# Side-chain swaps in a nanobody against ParE

The target was ParE, a plasmid stabilization system protein from Hyphomicrobiales. The site combined its N-terminal strand with a neighbouring helical surface, offering backbone hydrogen-bonding groups and hydrophobic side chains bordered by charges.

Target sequence: MRVVFTAAALDDLDRILDHIAENFPTVAEPFRTRLTAVLARIGEWPQSAQHVADDPGVRLAPLIRYPYNVFYRVTADAVEILHIHHVARE

Starting nanobody: QVQLQESGGGLVQAGGSLRLSCAASGRTSSIITMGWFRQAPGKEREFVATINLLSGSTYYTDSVKGRFTISRDNAKNTVYLQMNSLKPDDTAVYYCAASPDFNPGTLRPSYVDYWGQGTQVTVSS

The predicted pose of the binder on its target:
Amino acid sequence: MRVVFTAAALDDLDRILDHIAENFPTVAEPFRTRLTAVLARIGEWPQSAQHVADDPGVRLAPLIRYPYNVFYRVTADAVEILHIHHVARE
Amino acid sequence: QVQLQESGGGLVQAGGSLRLSCAASGRTSSIITMGWFRQAPGKEREFVATINLLSGSTYYTDSVKGRFTISRDNAKNTVYLQMNSLKPDDTAVYYCAASPDFNPGTLRPSYVDYWGQGTQVTVSS
């Protein structure tokens, strides 16, 4: 299934990548690799991740090795990436 | 707002090589995938190659596999197309393309948010 980023999700990704590049540069390549794998899995199995409790139309896919969650919804034509947030953020 | 600027086109004899460049400027955080399309006279614009800017993964149309290589400069949001063993059938206007979408395969023209103006490649027999 096609994976589409919202403008908000692109802004989130830019901030995260900039933060990693500035503060943890050796993590930049492994982080990109892990994020790419998670996005590919979401596109392949859109219905596999758990729902967000307060918004059942939204699903959450954790990056596991990194403290970030990918928030997305499934439409008829695409998976829409809504946000990428640090796990300490509500 | 993203601007794409292509360079490197020209005239070359069959069997020769060219390297195209595409520099992205403006709000480049809107770009996840970059690639190249081409349009020969009297034909539809066709997919050539893409690169995923997160991972560096690449995808090529069958007619250019083994001859063309897409690559990137992470520091400058610049993408290159190295074209080797050029054939007269490769003659076309080559367009740079960019998309905010994660596209693991062929990039469709309708998914492209930003186009360059194109650069002419002419391969003489």

Residues are numbered sequentially along each chain, without an antibody numbering scheme. All structures and binding effects here were computed, and none has been tested experimentally.

Initially, the nanobody's CDR1 lay against target Leu10, Asp11 and Asp14, and CDR2 against Leu35 and Thr36. CDR3 ran along the target strand and reached into the helical surface. Each candidate carried one swap and was compared with the template, meaning the best design up to that point.

## S30D

Ser30 in CDR1 only grazed target Leu10. Swapping it for aspartate was expected to reduce affinity, and the candidate was dropped. No reliable pose emerged, but a carboxylate may have been unwelcome near a leucine and the acidic target residues Asp11 and Asp14.

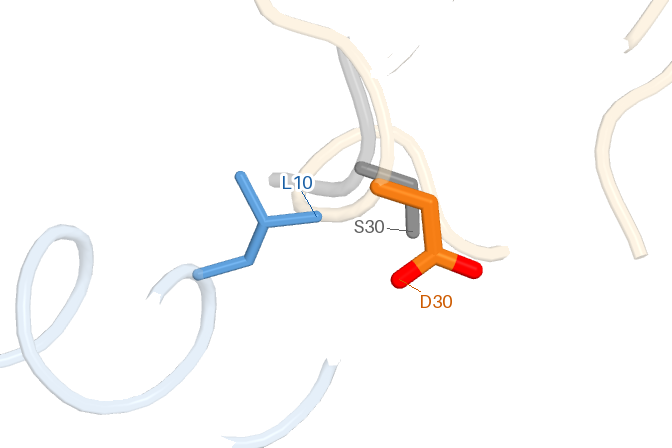
S30D beside target Leu10, with the old side chain gray, the new one orange and target residues blue. In every panel, a dashed line is a polar contact in that particular model; a bond that most other predictions lack is treated as absent in the text.

## R27F

Arg27 in CDR1 formed a salt bridge with target Asp11. With phenylalanine there, the modelled interaction got weaker, so arginine stayed. The candidate could not be placed with confidence, plausibly because a neutral ring could not replace the charge pair.

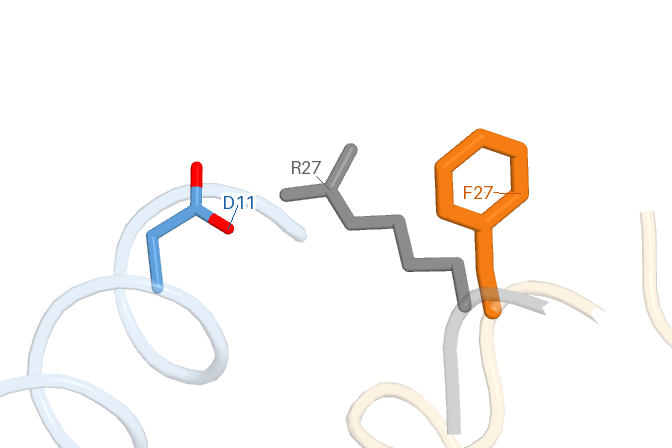
R27F near target Asp11.

## S29R

Ser29, also in CDR1, rested against target Asp14. Arginine left predicted affinity essentially unchanged and was not adopted. It kept the contact and added a salt bridge to Asp14, whose benefit may have been offset by desolvating the charges and ordering a long side chain.

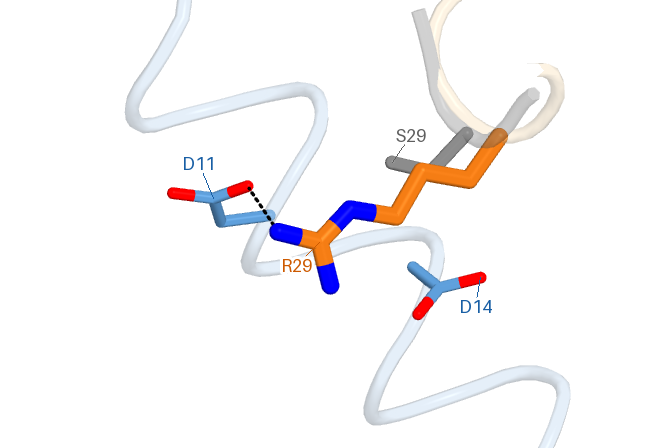
S29R with target Asp11 and Asp14.

## D101P

Asp101 in CDR3 paired with target Arg2 and touched Val4. The proline swap was expected to reduce affinity and went no further. Its binding mode was uncertain. Proline removes both the charge and the backbone NH, and either loss could have mattered beside the target strand.

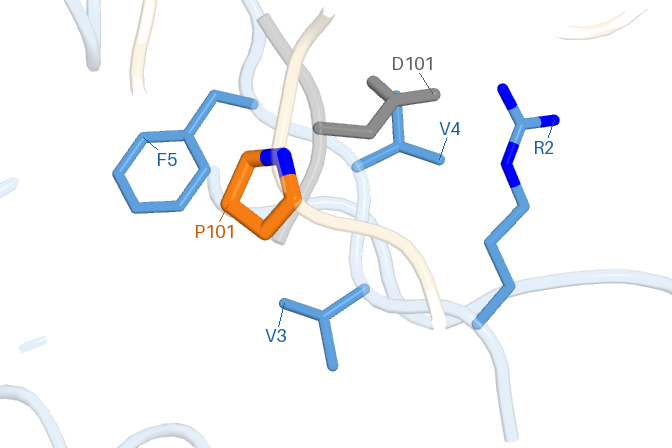
D101P superposed on the template's pose, with target Arg2, Val3, Val4 and Phe5.

## G56D

Gly56 in CDR2 had no consistent target contact. Aspartate made no appreciable difference to the modelled interaction, and the template was retained. The new carboxylate sat near target Glu29, but any repulsion was apparently tolerable at this edge of the site.

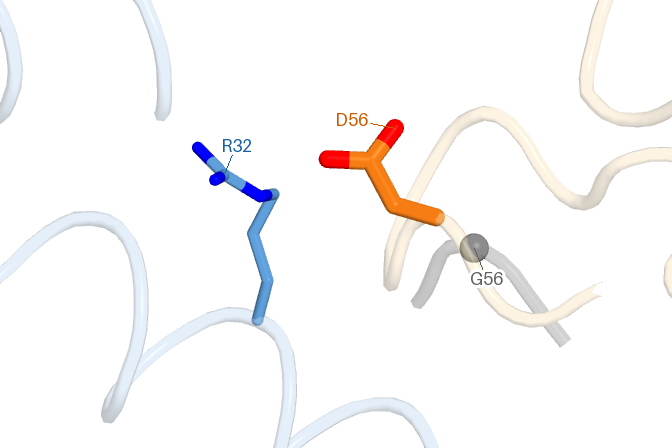
G56D near target Arg32.

## Y111L

Tyr111 in CDR3 lay against target Arg2. The modelled interaction weakened with leucine, so tyrosine remained. No dependable pose was found. An aromatic ring offers arginine a broad, electron-rich face, which leucine probably could not imitate.

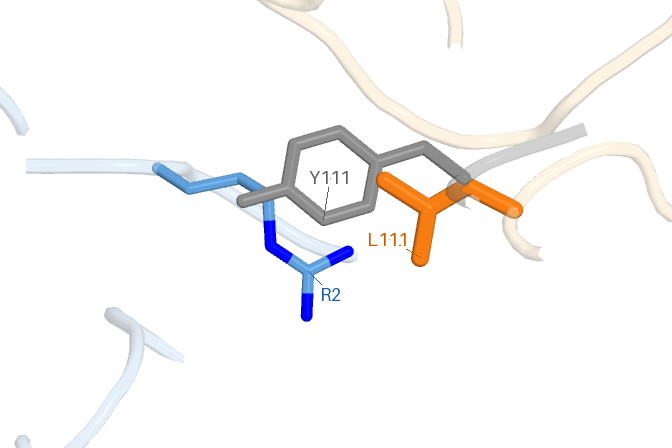
Y111L beside target Arg2.

## S55I

Ser55 in CDR2 touched target Thr36. Isoleucine was expected to enhance affinity, and this candidate became the template.

Ile55 leaned on target Arg32, probably using the hydrocarbon stretch of that side chain, and the pose shifted. Nanobody Leu54 gained contacts with target Phe5 and Leu10, while Asp101 exchanged its Arg2 salt bridge for a hydrogen bond to the Val3 backbone. Nanobody Ser29 lost touch with Asp14. The added hydrophobic packing seemed to outweigh those losses.

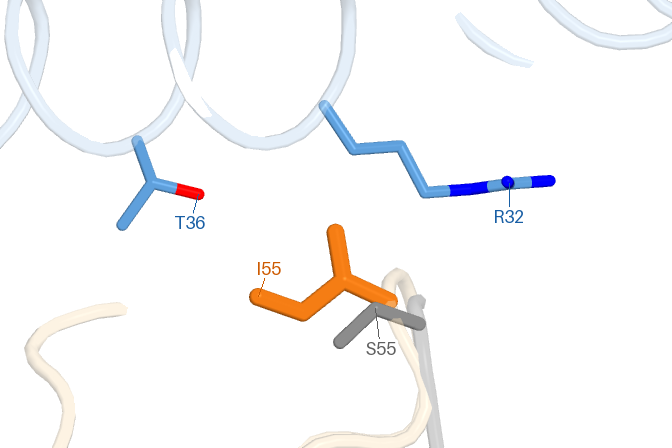
S55I with target Arg32 and Thr36, the earlier binder superposed on the candidate's pose.

## I55T

The template's Ile55, resting on target Arg32, was next swapped for threonine. The modelled interaction got much weaker, and isoleucine was kept. Although the pose was unresolved, threonine shares isoleucine's branching while being smaller and polar, which suggested that nonpolar bulk mattered here.

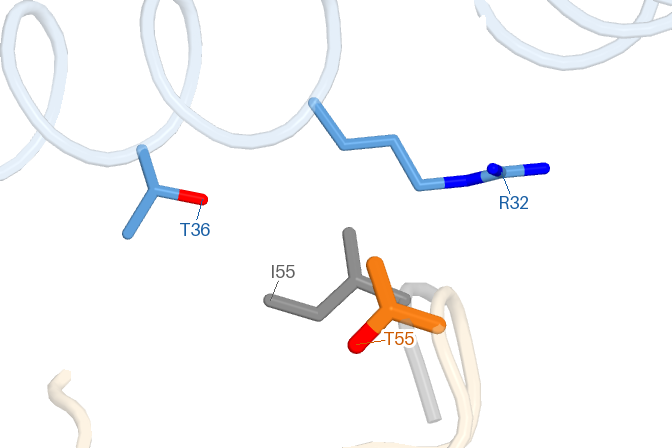
I55T superposed on the template's pose, with target Arg32 and Thr36.

## D113W

In this template, Asp113 of CDR3 formed a salt bridge with target Arg2. Tryptophan was expected to reduce affinity sharply and was discarded. No convincing complex formed in the model; the lost charge, the added bulk or both could have been responsible.

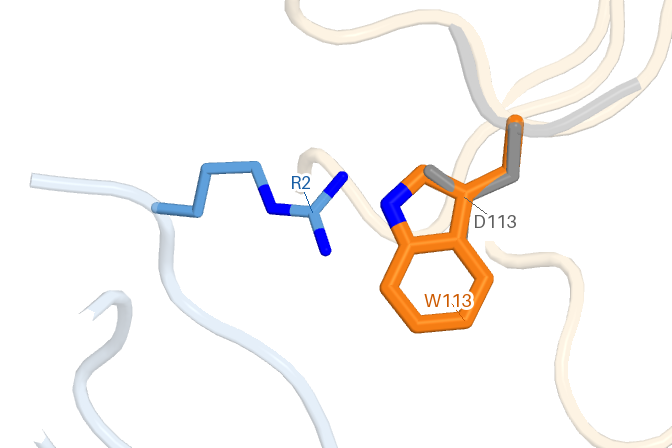
D113W superposed on the template's pose, near target Arg2.

## Y111E

Nanobody Tyr111 now both lay against target Arg2 and made a backbone hydrogen bond with it. Predicted affinity fell steeply with glutamate, leaving the template in place. The candidate had no trustworthy pose. An opposite charge might have seemed a natural partner for arginine, but it apparently could not substitute for the ring.

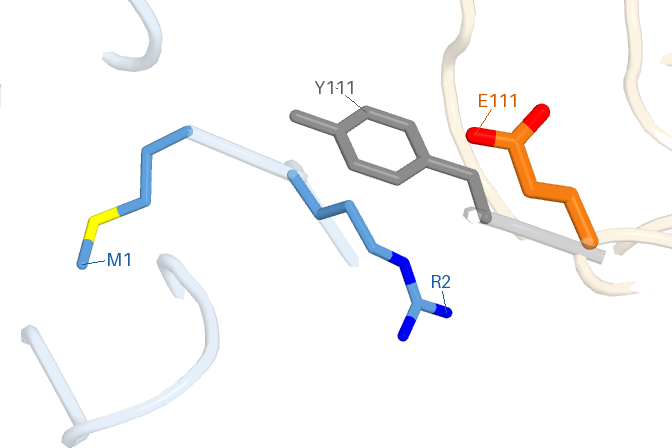
Y111E with target Met1 and Arg2.

## D101H

Nanobody Asp101 touched target Arg2 and hydrogen-bonded to the Val3 backbone. Histidine made the modelled interaction far weaker and was rejected. Its placement remained uncertain, but together with the proline result, this suggested that a compact acidic side chain suited the spot beside Arg2.

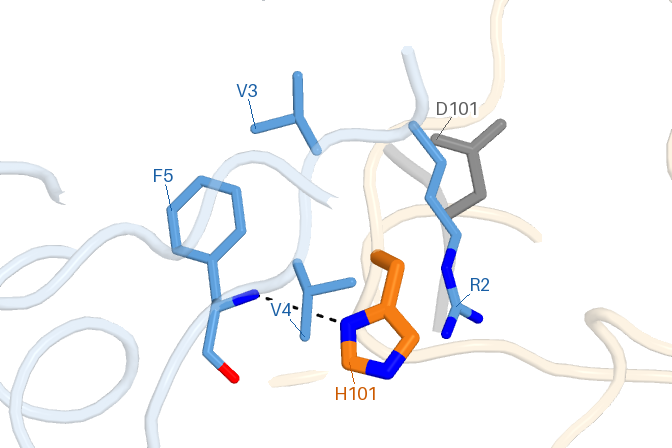
D101H with target Arg2, Val3, Val4 and Phe5.

## P100R

Pro100 in CDR3 contacted target Arg2 and Val4. With arginine, the modelled interaction got stronger, and the swap joined S55I in the template.

Arg100 kept the Val4 contact but brought a positive charge close to Arg2, and nanobody Tyr111 lost its backbone hydrogen bond with that residue. These contacts did not explain the gain. Removing proline may have let the loop fit the strand better.

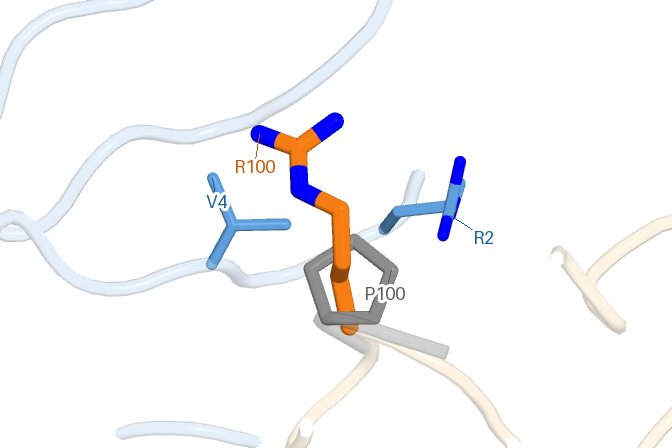
P100R with target Arg2 and Val4.

## F102M

Phe102 in CDR3 made a backbone-to-backbone hydrogen bond with target Val3 and nestled among Val3, Phe5, Thr36 and Leu39. Methionine was expected to reduce affinity greatly, so it was not kept. The model gave no secure pose. Though hydrophobic, a flexible methionine probably filled this space less well than a rigid ring.

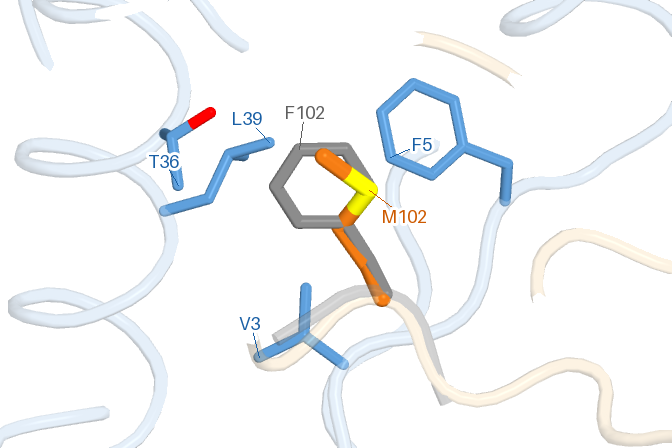
F102M among target Val3, Phe5, Thr36 and Leu39.

## F102S

The same Phe102, lodged between the target's strand and helix, was then swapped for serine. The modelled interaction weakened greatly, and phenylalanine stayed.

Ser102 preserved the backbone pairing with target Val3, added another hydrogen bond to that backbone and still touched Phe5. Nanobody Pro104 also reached target Ala40. However, position 102 lost its packing against Val3, Thr36 and Leu39, and the new contacts apparently could not compensate.

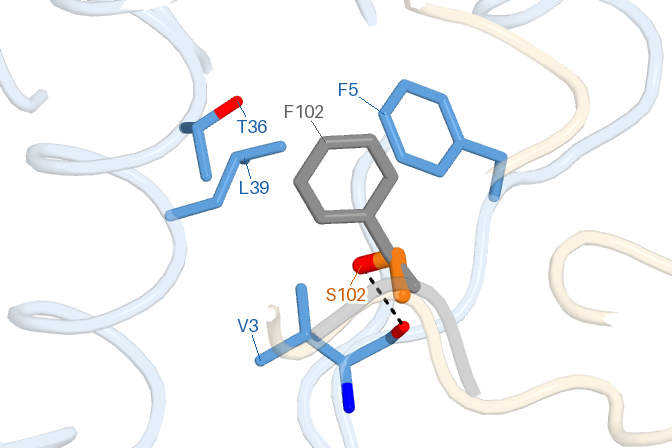
F102S among target Val3, Phe5, Thr36 and Leu39.

## Y111K

Nanobody Tyr111 still lay against target Arg2 when it was swapped for lysine. A large drop in affinity was predicted, and the candidate was set aside. It could not be positioned reliably. Lysine removed the ring and may also have repelled Arg2.

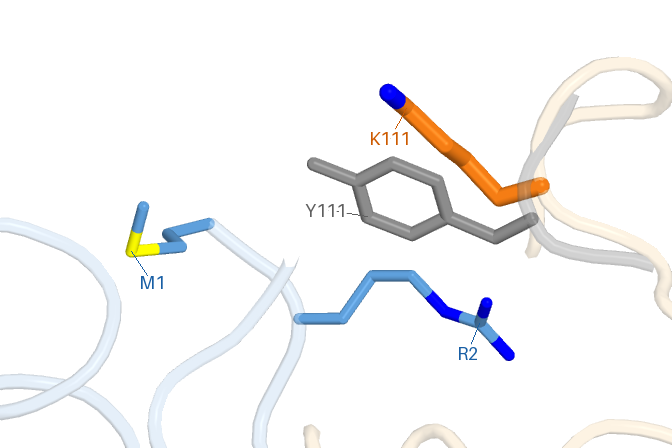
Y111K superposed on the template's pose, with target Met1 and Arg2.

## I31S

Ile31 in CDR1 made no persistent contact with the target. Serine was expected to enhance affinity substantially, and it entered the template alongside S55I and P100R.

Ser31 itself only brushed target Leu10, but the pose shifted. Nanobody Leu54 left Phe5 and Leu10 for target Arg32 and Leu35, adding a backbone hydrogen bond with Arg32. Nanobody Arg100 was no longer close to Arg2's charge. The benefit was probably indirect, with the smaller side chain allowing the loops to settle differently.

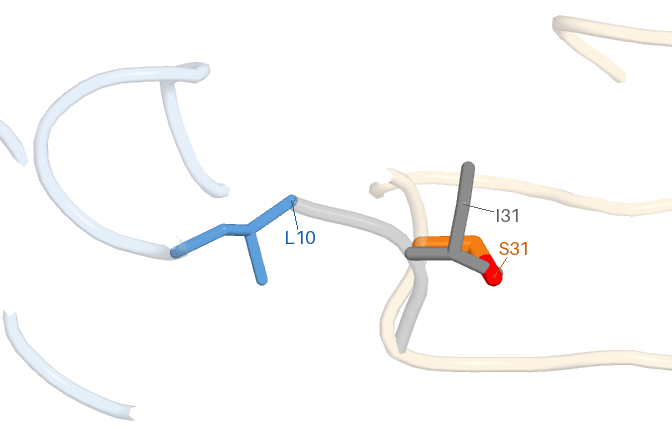
I31S near target Leu10, the earlier binder superposed on the candidate's pose.

## R100L

Nanobody Arg100 now touched target Val4, Phe5 and Leu10 and made both a backbone pairing and a further hydrogen bond with the Phe5 backbone. Leucine gave a weaker modelled interaction, so arginine was retained.

Leu100 kept the backbone pairing and the Phe5 and Leu10 contacts, but lost Val4 and the extra hydrogen bond. In CDR2, Leu54 lost target Leu13, and Ile55 traded target Thr33 for Thr36. Arginine's reach and hydrogen bonding therefore seemed to add something beyond a free backbone NH.

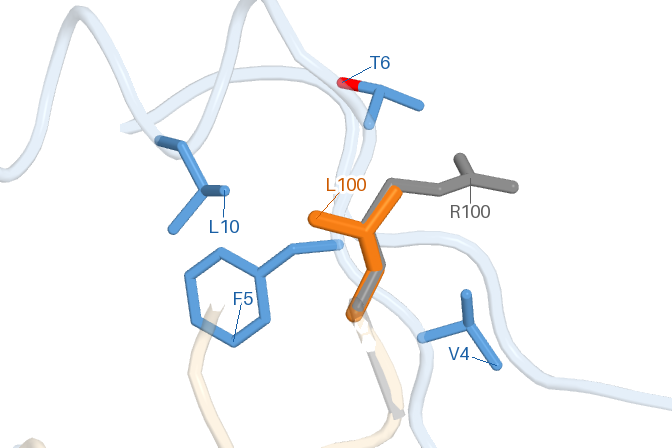
R100L with target Val4, Phe5, Thr6 and Leu10.

## Y111I

Nanobody Tyr111, still against target Arg2, was swapped for isoleucine. The modelled interaction became much weaker, and the swap was not carried forward.

Ile111 scarcely reached Arg2. Nanobody Asn103 also lost its Arg2 contact and its hydrogen bond to the Val3 backbone, while Arg100 lost its packing against target Phe5. The tyrosine ring may thus have helped hold CDR3 along the strand.

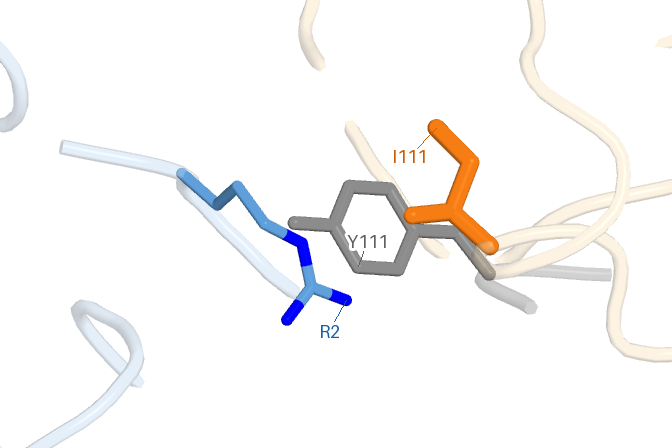
Y111I beside target Arg2.

## The design with I31S, S55I and P100R

The best design carried these three swaps. It had a confidently modelled interface and was expected to bind much more strongly than the starting nanobody.

Final sequence: QVQLQESGGGLVQAGGSLRLSCAASGRTSSSITMGWFRQAPGKEREFVATINLLIGSTYYTDSVKGRFTISRDNAKNTVYLQMNSLKPDDTAVYYCAASRDFNPGTLRPSYVDYWGQGTQVTVSS

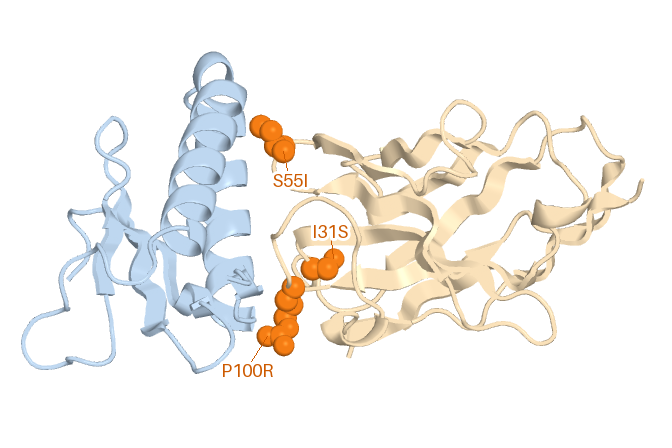
The final complex, with the target pale blue, the nanobody pale orange and side chains differing from the start as orange spheres.

## What ParE asked of a binder

The predictions favored a CDR3 paired with the target strand, through nanobody Arg100 at Phe5 and Phe102 and Asn103 at Val3. Position 102 did best with an aromatic ring among target Val3, Phe5, Thr36 and Leu39. Around target Arg2, the models preferred tyrosine at nanobody position 111 and aspartate at 101 and 113, although the Asp113 salt bridge was not among the final contacts.

On the helical surface, they favored hydrophobic bulk at nanobody position 55, beside Leu54, against the target patch from Arg32 to Thr36. In CDR1, they preferred Arg27 opposite target Asp11 and a small serine at 31.

The predictions argued against replacing either ring at 102 or 111, removing those charge partners, placing a small polar residue at 55 or putting an acid at 30. Added charges at 29 and 56 brought no expected gain, even when one formed a salt bridge.